Biochemist: The target is a Ricin B lectin domain-containing protein from Morchella, and the binder is a minibinder of 82 residues.
Target sequence: MSAPAGTARIIQGEGNFLTQFNDNAVVGLGQEREWKIRPAHTNNGDAIVITLKDDNSEEKCLTLDSNSDSDVINILVRPLESPPRPEQMWTIEDAIMQPRFPPIVHGRLQSLAKPGMSATIGGAVPLPRIFMNVAAVPHDDGDMDRFRWRMDYMSMSD
Starting binder sequence: MREVLGRKVENKEDIVKVAKEILSKYMVVGEVKSMKISYEGNLKKAVIIMEDTEGTVLEFTFIIDENDKILKANVKLLKEGQ

Backbone model:
């Protein structure tokens, strides 16, 4: 399923908003961040690029760490490349769209660079009060709630 | 939203119909609260404020070319409903 183009807050659980801290993708309780969702324009997929502009107005995107072959792979926020690398392109697996407008889309996030590895809150953060790490780990069908993200759209565009 | 690009809208009623059709794909019913049409060069810009049955307020923006076809479409959440 292709996610609508637009802007959205990306959330796991209650109020854990996907955001940026330094070069890392993290979640922060109450740390709202709008991400721009747009198609990656691949021929055989519904892949998207997930971007934001940081405090310096630089466009950056969710990027799977290409320097890792671990079972826990960091998700970074890095400058958007042209064209996007597979590490910067994502699919929403098992996507469900709630019938409201603007829509709410639920699903699991996997990078094209590592199919079968789903984004989740993973590992410990030295400052667990407001931020937690986000990483890609092997998907486990037995714990599907762990990998479920909610995208609350704030706008839609062509 | 890409599905409305190139659609011909000759009057205000046509523009409202497009906005309502977009909402209906998400099972939402809304009513027009206001509409403003302005001209920017050779292009027409239509801004429509709509409110759904839950009190959600939305701003639709259409850019329409000189052949009365939609070039761009955007919708923005102005107020979250109940």
All structures and outcomes here are computed, not measured: each replacement's effect is inferred from how a model predicts the interface. The first variant carries two replacements in the binder's strand 4, N74→H and L77→K. How does it fare?

Structural biologist: The pair is predicted to be beneficial, by a plain margin, so it becomes the reference. In the starting design, the N74 side chain hydrogen-bonds to the backbone of target M156; H74 instead lies against target S157. At 77, lysine keeps leucine's contacts with target P102 and M154 and the backbone pairing with M154, but its positive charge sits near target R9 and R100. That proximity should be unfavorable, so the contacts don't explain the gain, and neither replacement can claim it alone.

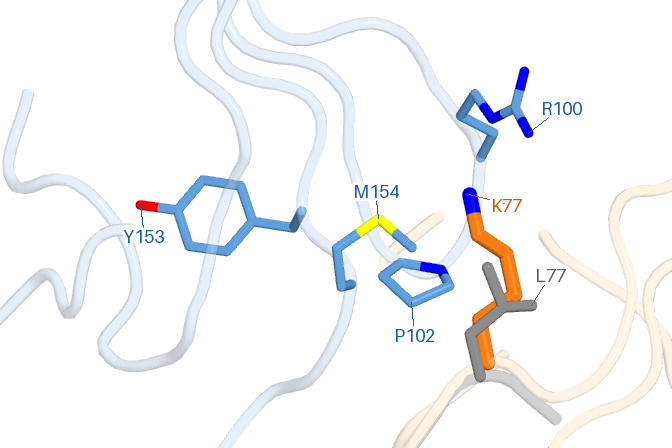
Close-up of L77→K near target residues R100, P102, Y153 and M154, with the old side chain gray, the new one orange and the target blue. Only one of the repeated predictions is pictured each time, with dashes for its possible hydrogen bonds; the discussion ignores those that don't recur across predictions.

Biochemist: With H74 and K77 now in the reference, the next variant changes M1→E in the N-terminal loop and Y26→W in helix 1. What happens?

Structural biologist: This one is predicted to be strongly deleterious, and the reference stays. M1 had rested against target M156, S157 and D158, while Y26 touched M97, F101, P103 and M156. In the variant, neither new side chain is placed with confidence. Glutamate would bring negative charge towards D158, and tryptophan is bulkier than tyrosine; either could contribute, but the pair doesn't separate them.

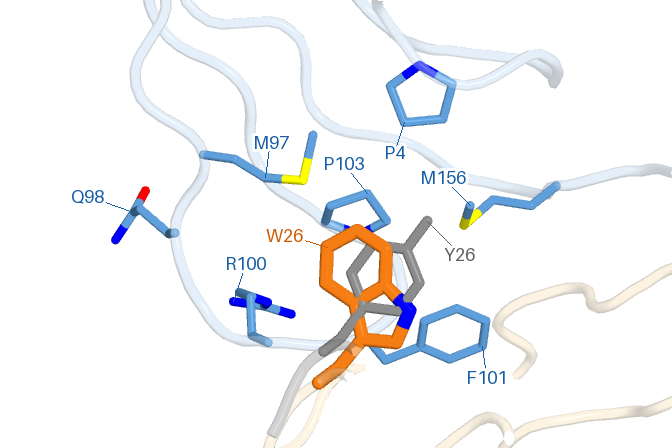
Close-up of Y26→W, with target residues including M97, F101, P103 and M156.

Biochemist: Back in strand 4, a variant combines V75→I with K76→L. Does the reference change?

Structural biologist: No, the pair is predicted to impair binding, by a plain margin. V75 touches target F101 and M156 and pairs with M156 through the backbone. I75 keeps the pairing and the F101 contact but loses the side-chain contact with M156. Residue 76 has only marginal contact with M154 and S155 either way. Elsewhere, binder Y26 loses M156 and F60 loses F101. Isoleucine's extra bulk may disturb the packing, though K76→L came along with it.

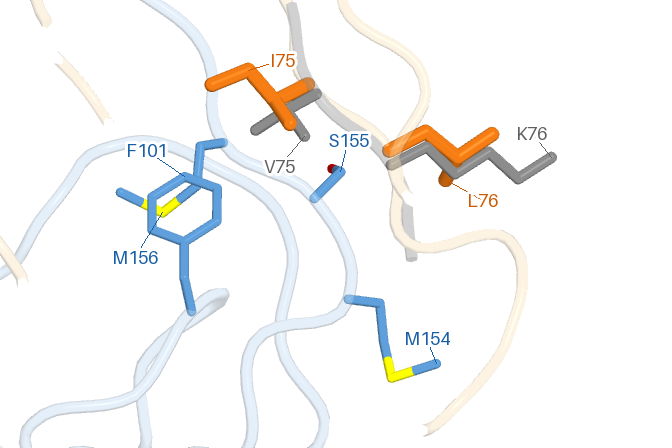
Close-up of V75→I and K76→L beside target residues F101, M154, S155 and M156.

Biochemist: Next come L58→F in strand 3 and A73→V in strand 4, both swaps to larger hydrophobic residues. What is the prediction?

Structural biologist: Strongly damaging, so L58 and A73 remain. The direct contacts look intact: F58 still meets target F101 and P102, and V73 still pairs with the backbone of D158. The losses are at neighboring positions, where binder V28 and F60 no longer touch F101, although Y26 gains contact with R100. Added bulk may be pushing those neighbors out of place, but the variant can't say which replacement is responsible.

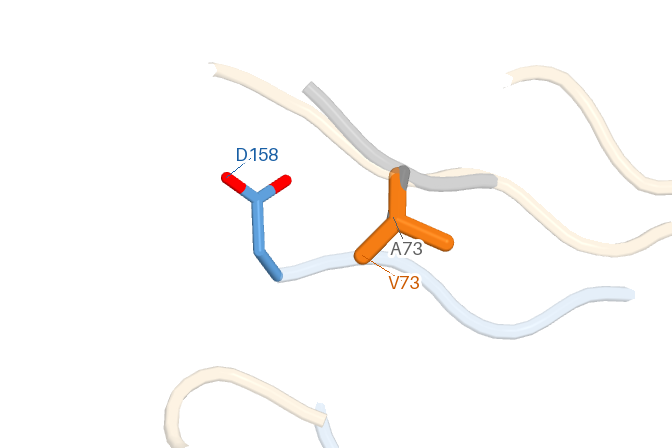
Close-up of A73→V beside target residue D158.

Biochemist: Another variant pairs R2→H in the N-terminal loop with F60→L in strand 3. How is it rated?

Structural biologist: It is predicted to be highly deleterious. In the reference, R2 makes only slight contact with target D158, whereas F60 lies against F101. Neither H2 nor L60 has a reliable position in the variant. Leucine lacks the aromatic ring that phenylalanine offers F101, which may matter, but this remains a joint result.

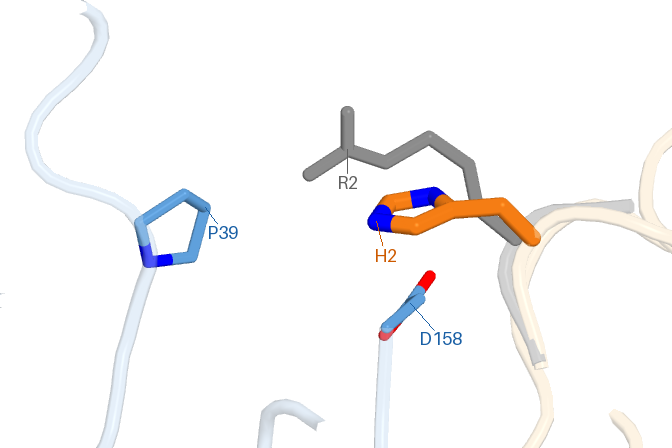
Close-up of R2→H, with target residues P39 and D158.

Biochemist: What about two aromatic replacements together, M1→Y in the loop and K77→W in strand 4?

Structural biologist: Binding is predicted to be severely impaired, and the reference holds. M1's contacts with target M156, S157 and D158 can no longer be assigned with confidence, nor can those of residue 77 with P102 and M154. Both new side chains are large and rigid, so poor fit is a reasonable inference, though not one the model shows directly.

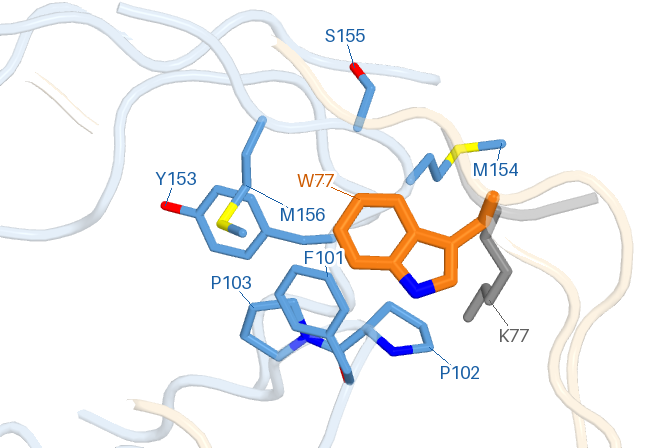
Close-up of K77→W among target residues including P102, Y153 and M154.

Biochemist: Now M1→N is combined with L58→Y in strand 3. Does a polar residue at 1, or a tyrosine at 58, fare better?

Structural biologist: Together they are predicted to be strongly damaging. Again the model doesn't settle either residue against the target, so M1's contacts and those of L58 with F101 and P102 are all in doubt. Asparagine is less hydrophobic than methionine, and tyrosine is larger than leucine; both are possible contributors.

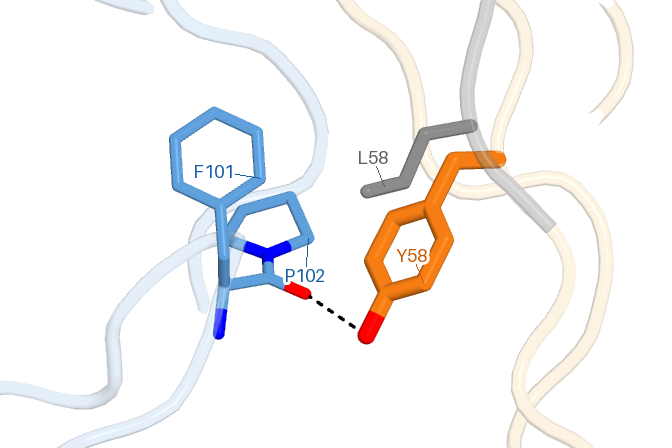
Close-up of L58→Y beside target residues F101 and P102.

Biochemist: The following variant changes E54→Y in a loop and K72→R in strand 4. What do the predictions say?

Structural biologist: They call it advantageous, by a plain margin, and both replacements enter the reference. K72 made only marginal contact with target D158; R72 forms a salt bridge with it. E54 had no steady contact, and Y54 just reaches P99. The backbone of binder Q82 also gains a hydrogen bond to R100. Opposite charges at 72 and D158 offer a sensible reason, but Y54 may share the credit.

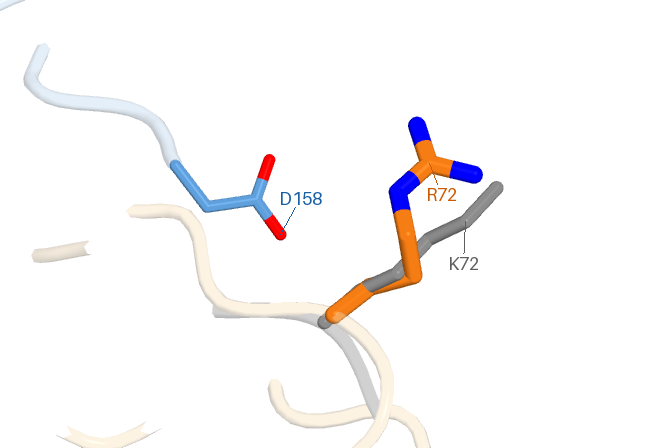
Close-up of K72→R beside target residue D158.

Biochemist: With Y54 and R72 now in place, strand 4 is changed again, by R72→T and H74→R. What is the result?

Structural biologist: The pair is predicted to be deleterious, by a plain margin. T72 loses the salt bridge and keeps only a slight contact with target D158, while R74 still lies against S157, as H74 did. Losing the positive charge at 72 is the likelier cause, but H74→R isn't tested alone.

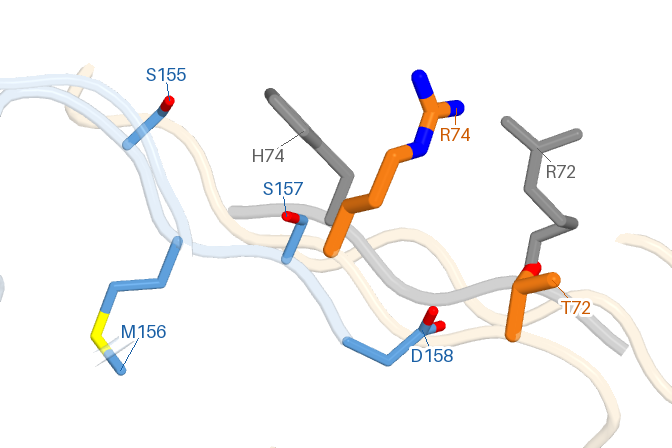
Close-up of H74→R and R72→T, with target residues S155, M156, S157 and D158.

Biochemist: Suppose R72→Q is joined by K77→S, both in strand 4. Is uncharged polarity tolerated there?

Structural biologist: Not in this combination, which is predicted to be severely damaging. Q72 has no salt bridge and little contact with target D158. S77 keeps P102 and the backbone pairing with M154 but loses side-chain contact with M154. Binder V28 and F60 also lose F101, and Q82 loses its backbone hydrogen bond to R100. New contacts from R2 to the D158 backbone and from K76 to S155 don't compensate. Lost charge at 72 and lost reach at 77 may both contribute.

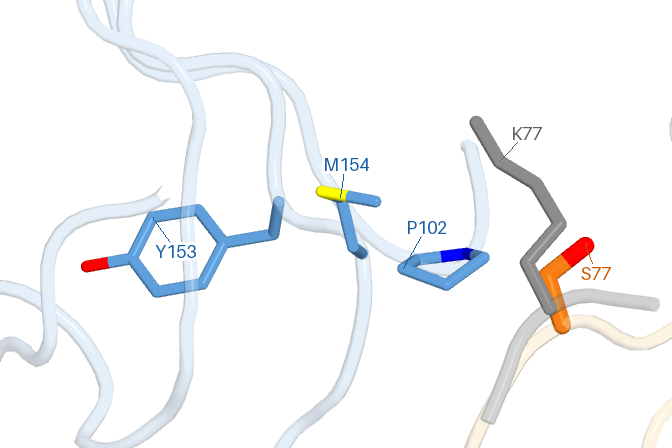
Close-up of K77→S beside target residues P102, Y153 and M154.

Biochemist: Then R72→E reverses the charge, alongside H74→Y. How does that variant compare?

Structural biologist: Far worse, according to the predictions. E72 has no steady contact with the target, and the neighboring A73 loses its backbone hydrogen bonds to D158. Y74 still touches S157. Glutamate and D158 are both negative, so repulsion is a plausible reason, with the tyrosine's part unresolved.

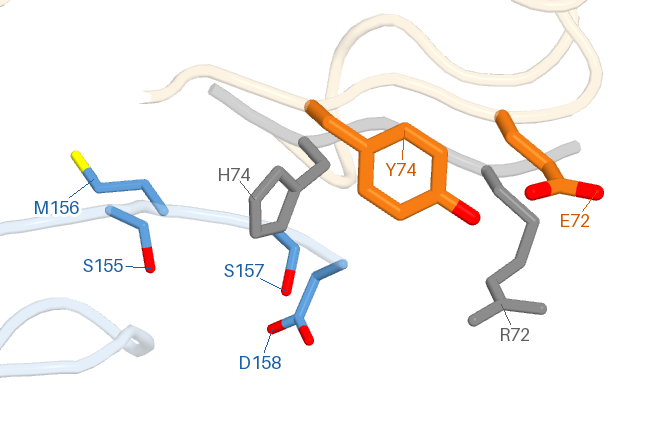
Close-up of H74→Y and R72→E, with target residues S155, M156, S157 and D158.

Biochemist: Tyrosine returns at 58, this time as L58→Y with R2→K. Does the new partner matter?

Structural biologist: The variant is still predicted to be strongly deleterious. Here Y58 is placed: its side chain hydrogen-bonds to the backbone of target F101 and touches F101, but loses P102. K2 makes less contact with D158 than R2 did. Binder F60 loses F101, K77 loses M154, and A73 loses a backbone hydrogen bond to D158, while K76 gains S155. Tyrosine's size may cost more than its new hydrogen bond returns.

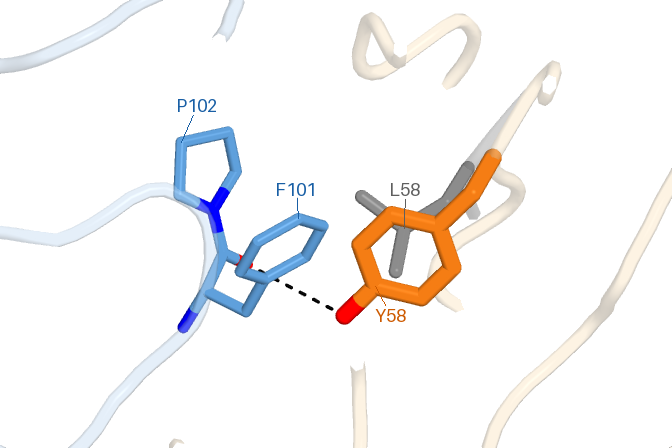
Close-up of L58→Y beside target residues F101 and P102.

Biochemist: Now L5→I in the N-terminal loop is paired with Y26→R in helix 1. What follows?

Structural biologist: Binding is predicted to be impaired, by a plain margin. I5 keeps leucine's contact with target D158. R26 still touches M97 and F101 but loses P103 and M156. Arginine lacks tyrosine's aromatic ring, which may weaken this greasy patch, although the earlier variant with W26 suggests that a ring alone isn't enough.

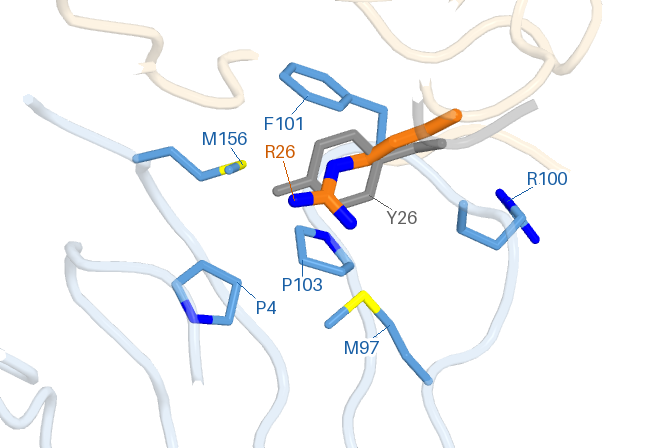
Close-up of Y26→R among target residues including M97, F101, P103 and M156.

Biochemist: Two more edge positions change together: L71→F in strand 4 and E80→H in a loop. Any effect?

Structural biologist: The pair is predicted to be neutral, so the reference keeps L71 and E80. Residue 71 only grazes target D158, and residue 80 only grazes R100, before and after. Side chains with so little contact probably have little influence.

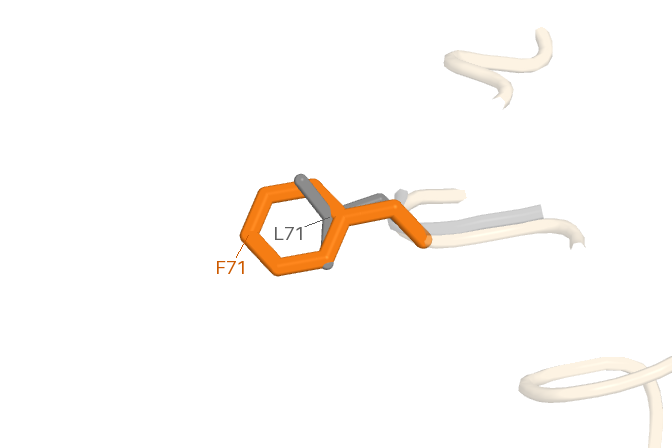
Close-up of L71→F, with no target residue near enough to be drawn.

Biochemist: A single replacement next, V28→E, in the loop after helix 1. How does glutamate do?

Structural biologist: It is predicted to be highly damaging, and here the effect belongs to one replacement. V28 touches target R100 and F101; E28 has no steady contact, despite the positive charge of R100. Backbone hydrogen bonds from A73 to D158 and from Q82 to R100 also disappear. A charged side chain probably suits the surface of F101 poorly.

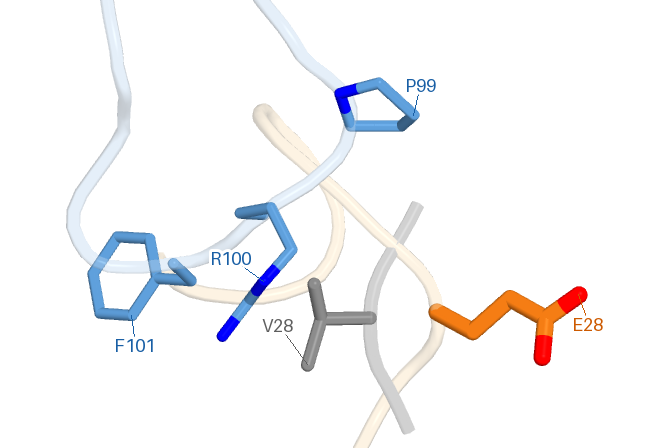
Close-up of V28→E beside target residues P99, R100 and F101.

Biochemist: Position 58 is also changed on its own, L58→T in strand 3. What does threonine do?

Structural biologist: It is predicted to improve binding by a large margin, and T58 joins the reference. Threonine keeps leucine's contacts with target F101 and P102, and the Y54 side chain now hydrogen-bonds to the backbone of P99. Threonine is smaller and more polar than leucine, which may suit this spot, but the contacts only partly account for so large a gain.

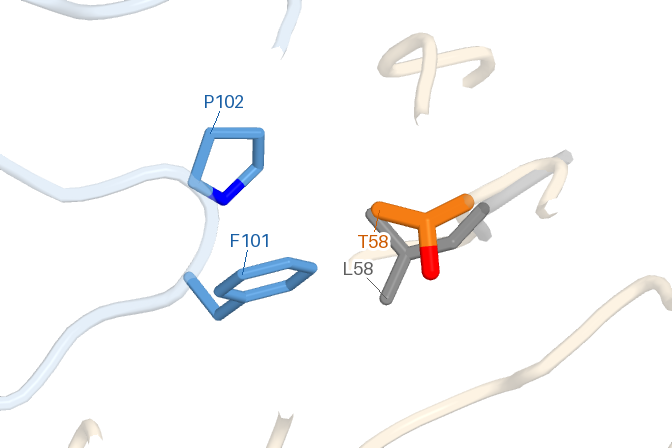
Close-up of L58→T beside target residues F101 and P102.

Biochemist: With T58 in place, one variant moves the positive charge along strand 4, through R72→E and A73→R. Is that equivalent?

Structural biologist: No, it is predicted to be severely deleterious. R73 forms its own salt bridge with target D158, but the backbone hydrogen bonds made by A73 are gone, and E72 has no steady contact. Binder M1 also loses S157 and D158, and Y26 loses M156. The new salt bridge apparently can't offset those losses and a negative charge at 72.

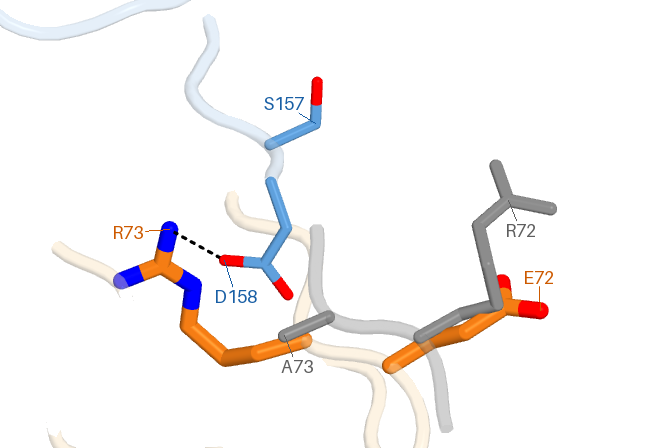
Close-up of A73→R and R72→E beside target residues S157 and D158.

Biochemist: Which design stands as the best, and what does it teach about this target?

Structural biologist: The best is the reference with Y54, T58, R72, H74 and K77, predicted to be far better than the starting design.
Final binder sequence: MREVLGRKVENKEDIVKVAKEILSKYMVVGEVKSMKISYEGNLKKAVIIMEDTYGTVTEFTFIIDENDKILRAHVKKLKEGQ

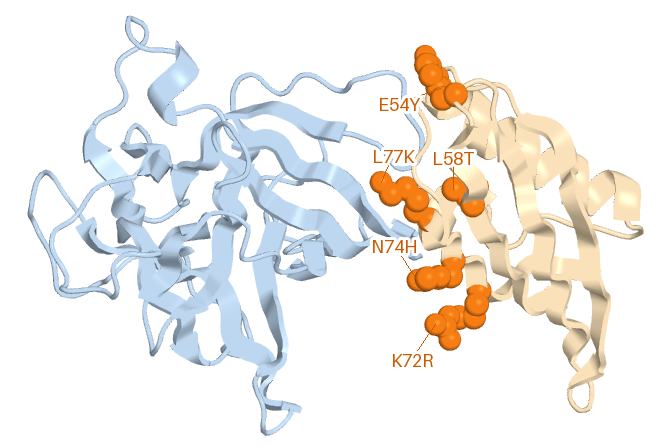
The whole final complex, target pale blue and binder pale orange, with side chains that differ from the start as orange spheres.

Biochemist: So what should a binder offer this target?

Structural biologist: The predictions favor a hydrophobic patch around target F101, built from I22, L23, Y26, V28 and F60. Charge at 28 is the clearest thing to avoid, since V28→E was tested alone. Y26 and F60 also look worth keeping, though their replacements were only tested in pairs.

At 58, beside F101 and P102, threonine is favored on its own evidence; phenylalanine and tyrosine appear only in losing pairs.

Near D158, the predictions favor arginine at 72. Threonine, glutamine and glutamate there all accompany losses, though always with a second replacement. A small residue at 73 seems wise, as valine and arginine both sit in losing pairs, and the strand's backbone pairing with D158, M156 and M154 deserves protection. Valine at 75 is the safer choice over isoleucine.

M1 is best left hydrophobic: glutamate, tyrosine and asparagine all occur in losing pairs. K77 is favored alongside H74, for reasons the contacts leave open, while tryptophan and serine at 77 come with losses. Positions 71 and 80 look permissive, so they offer little to gain.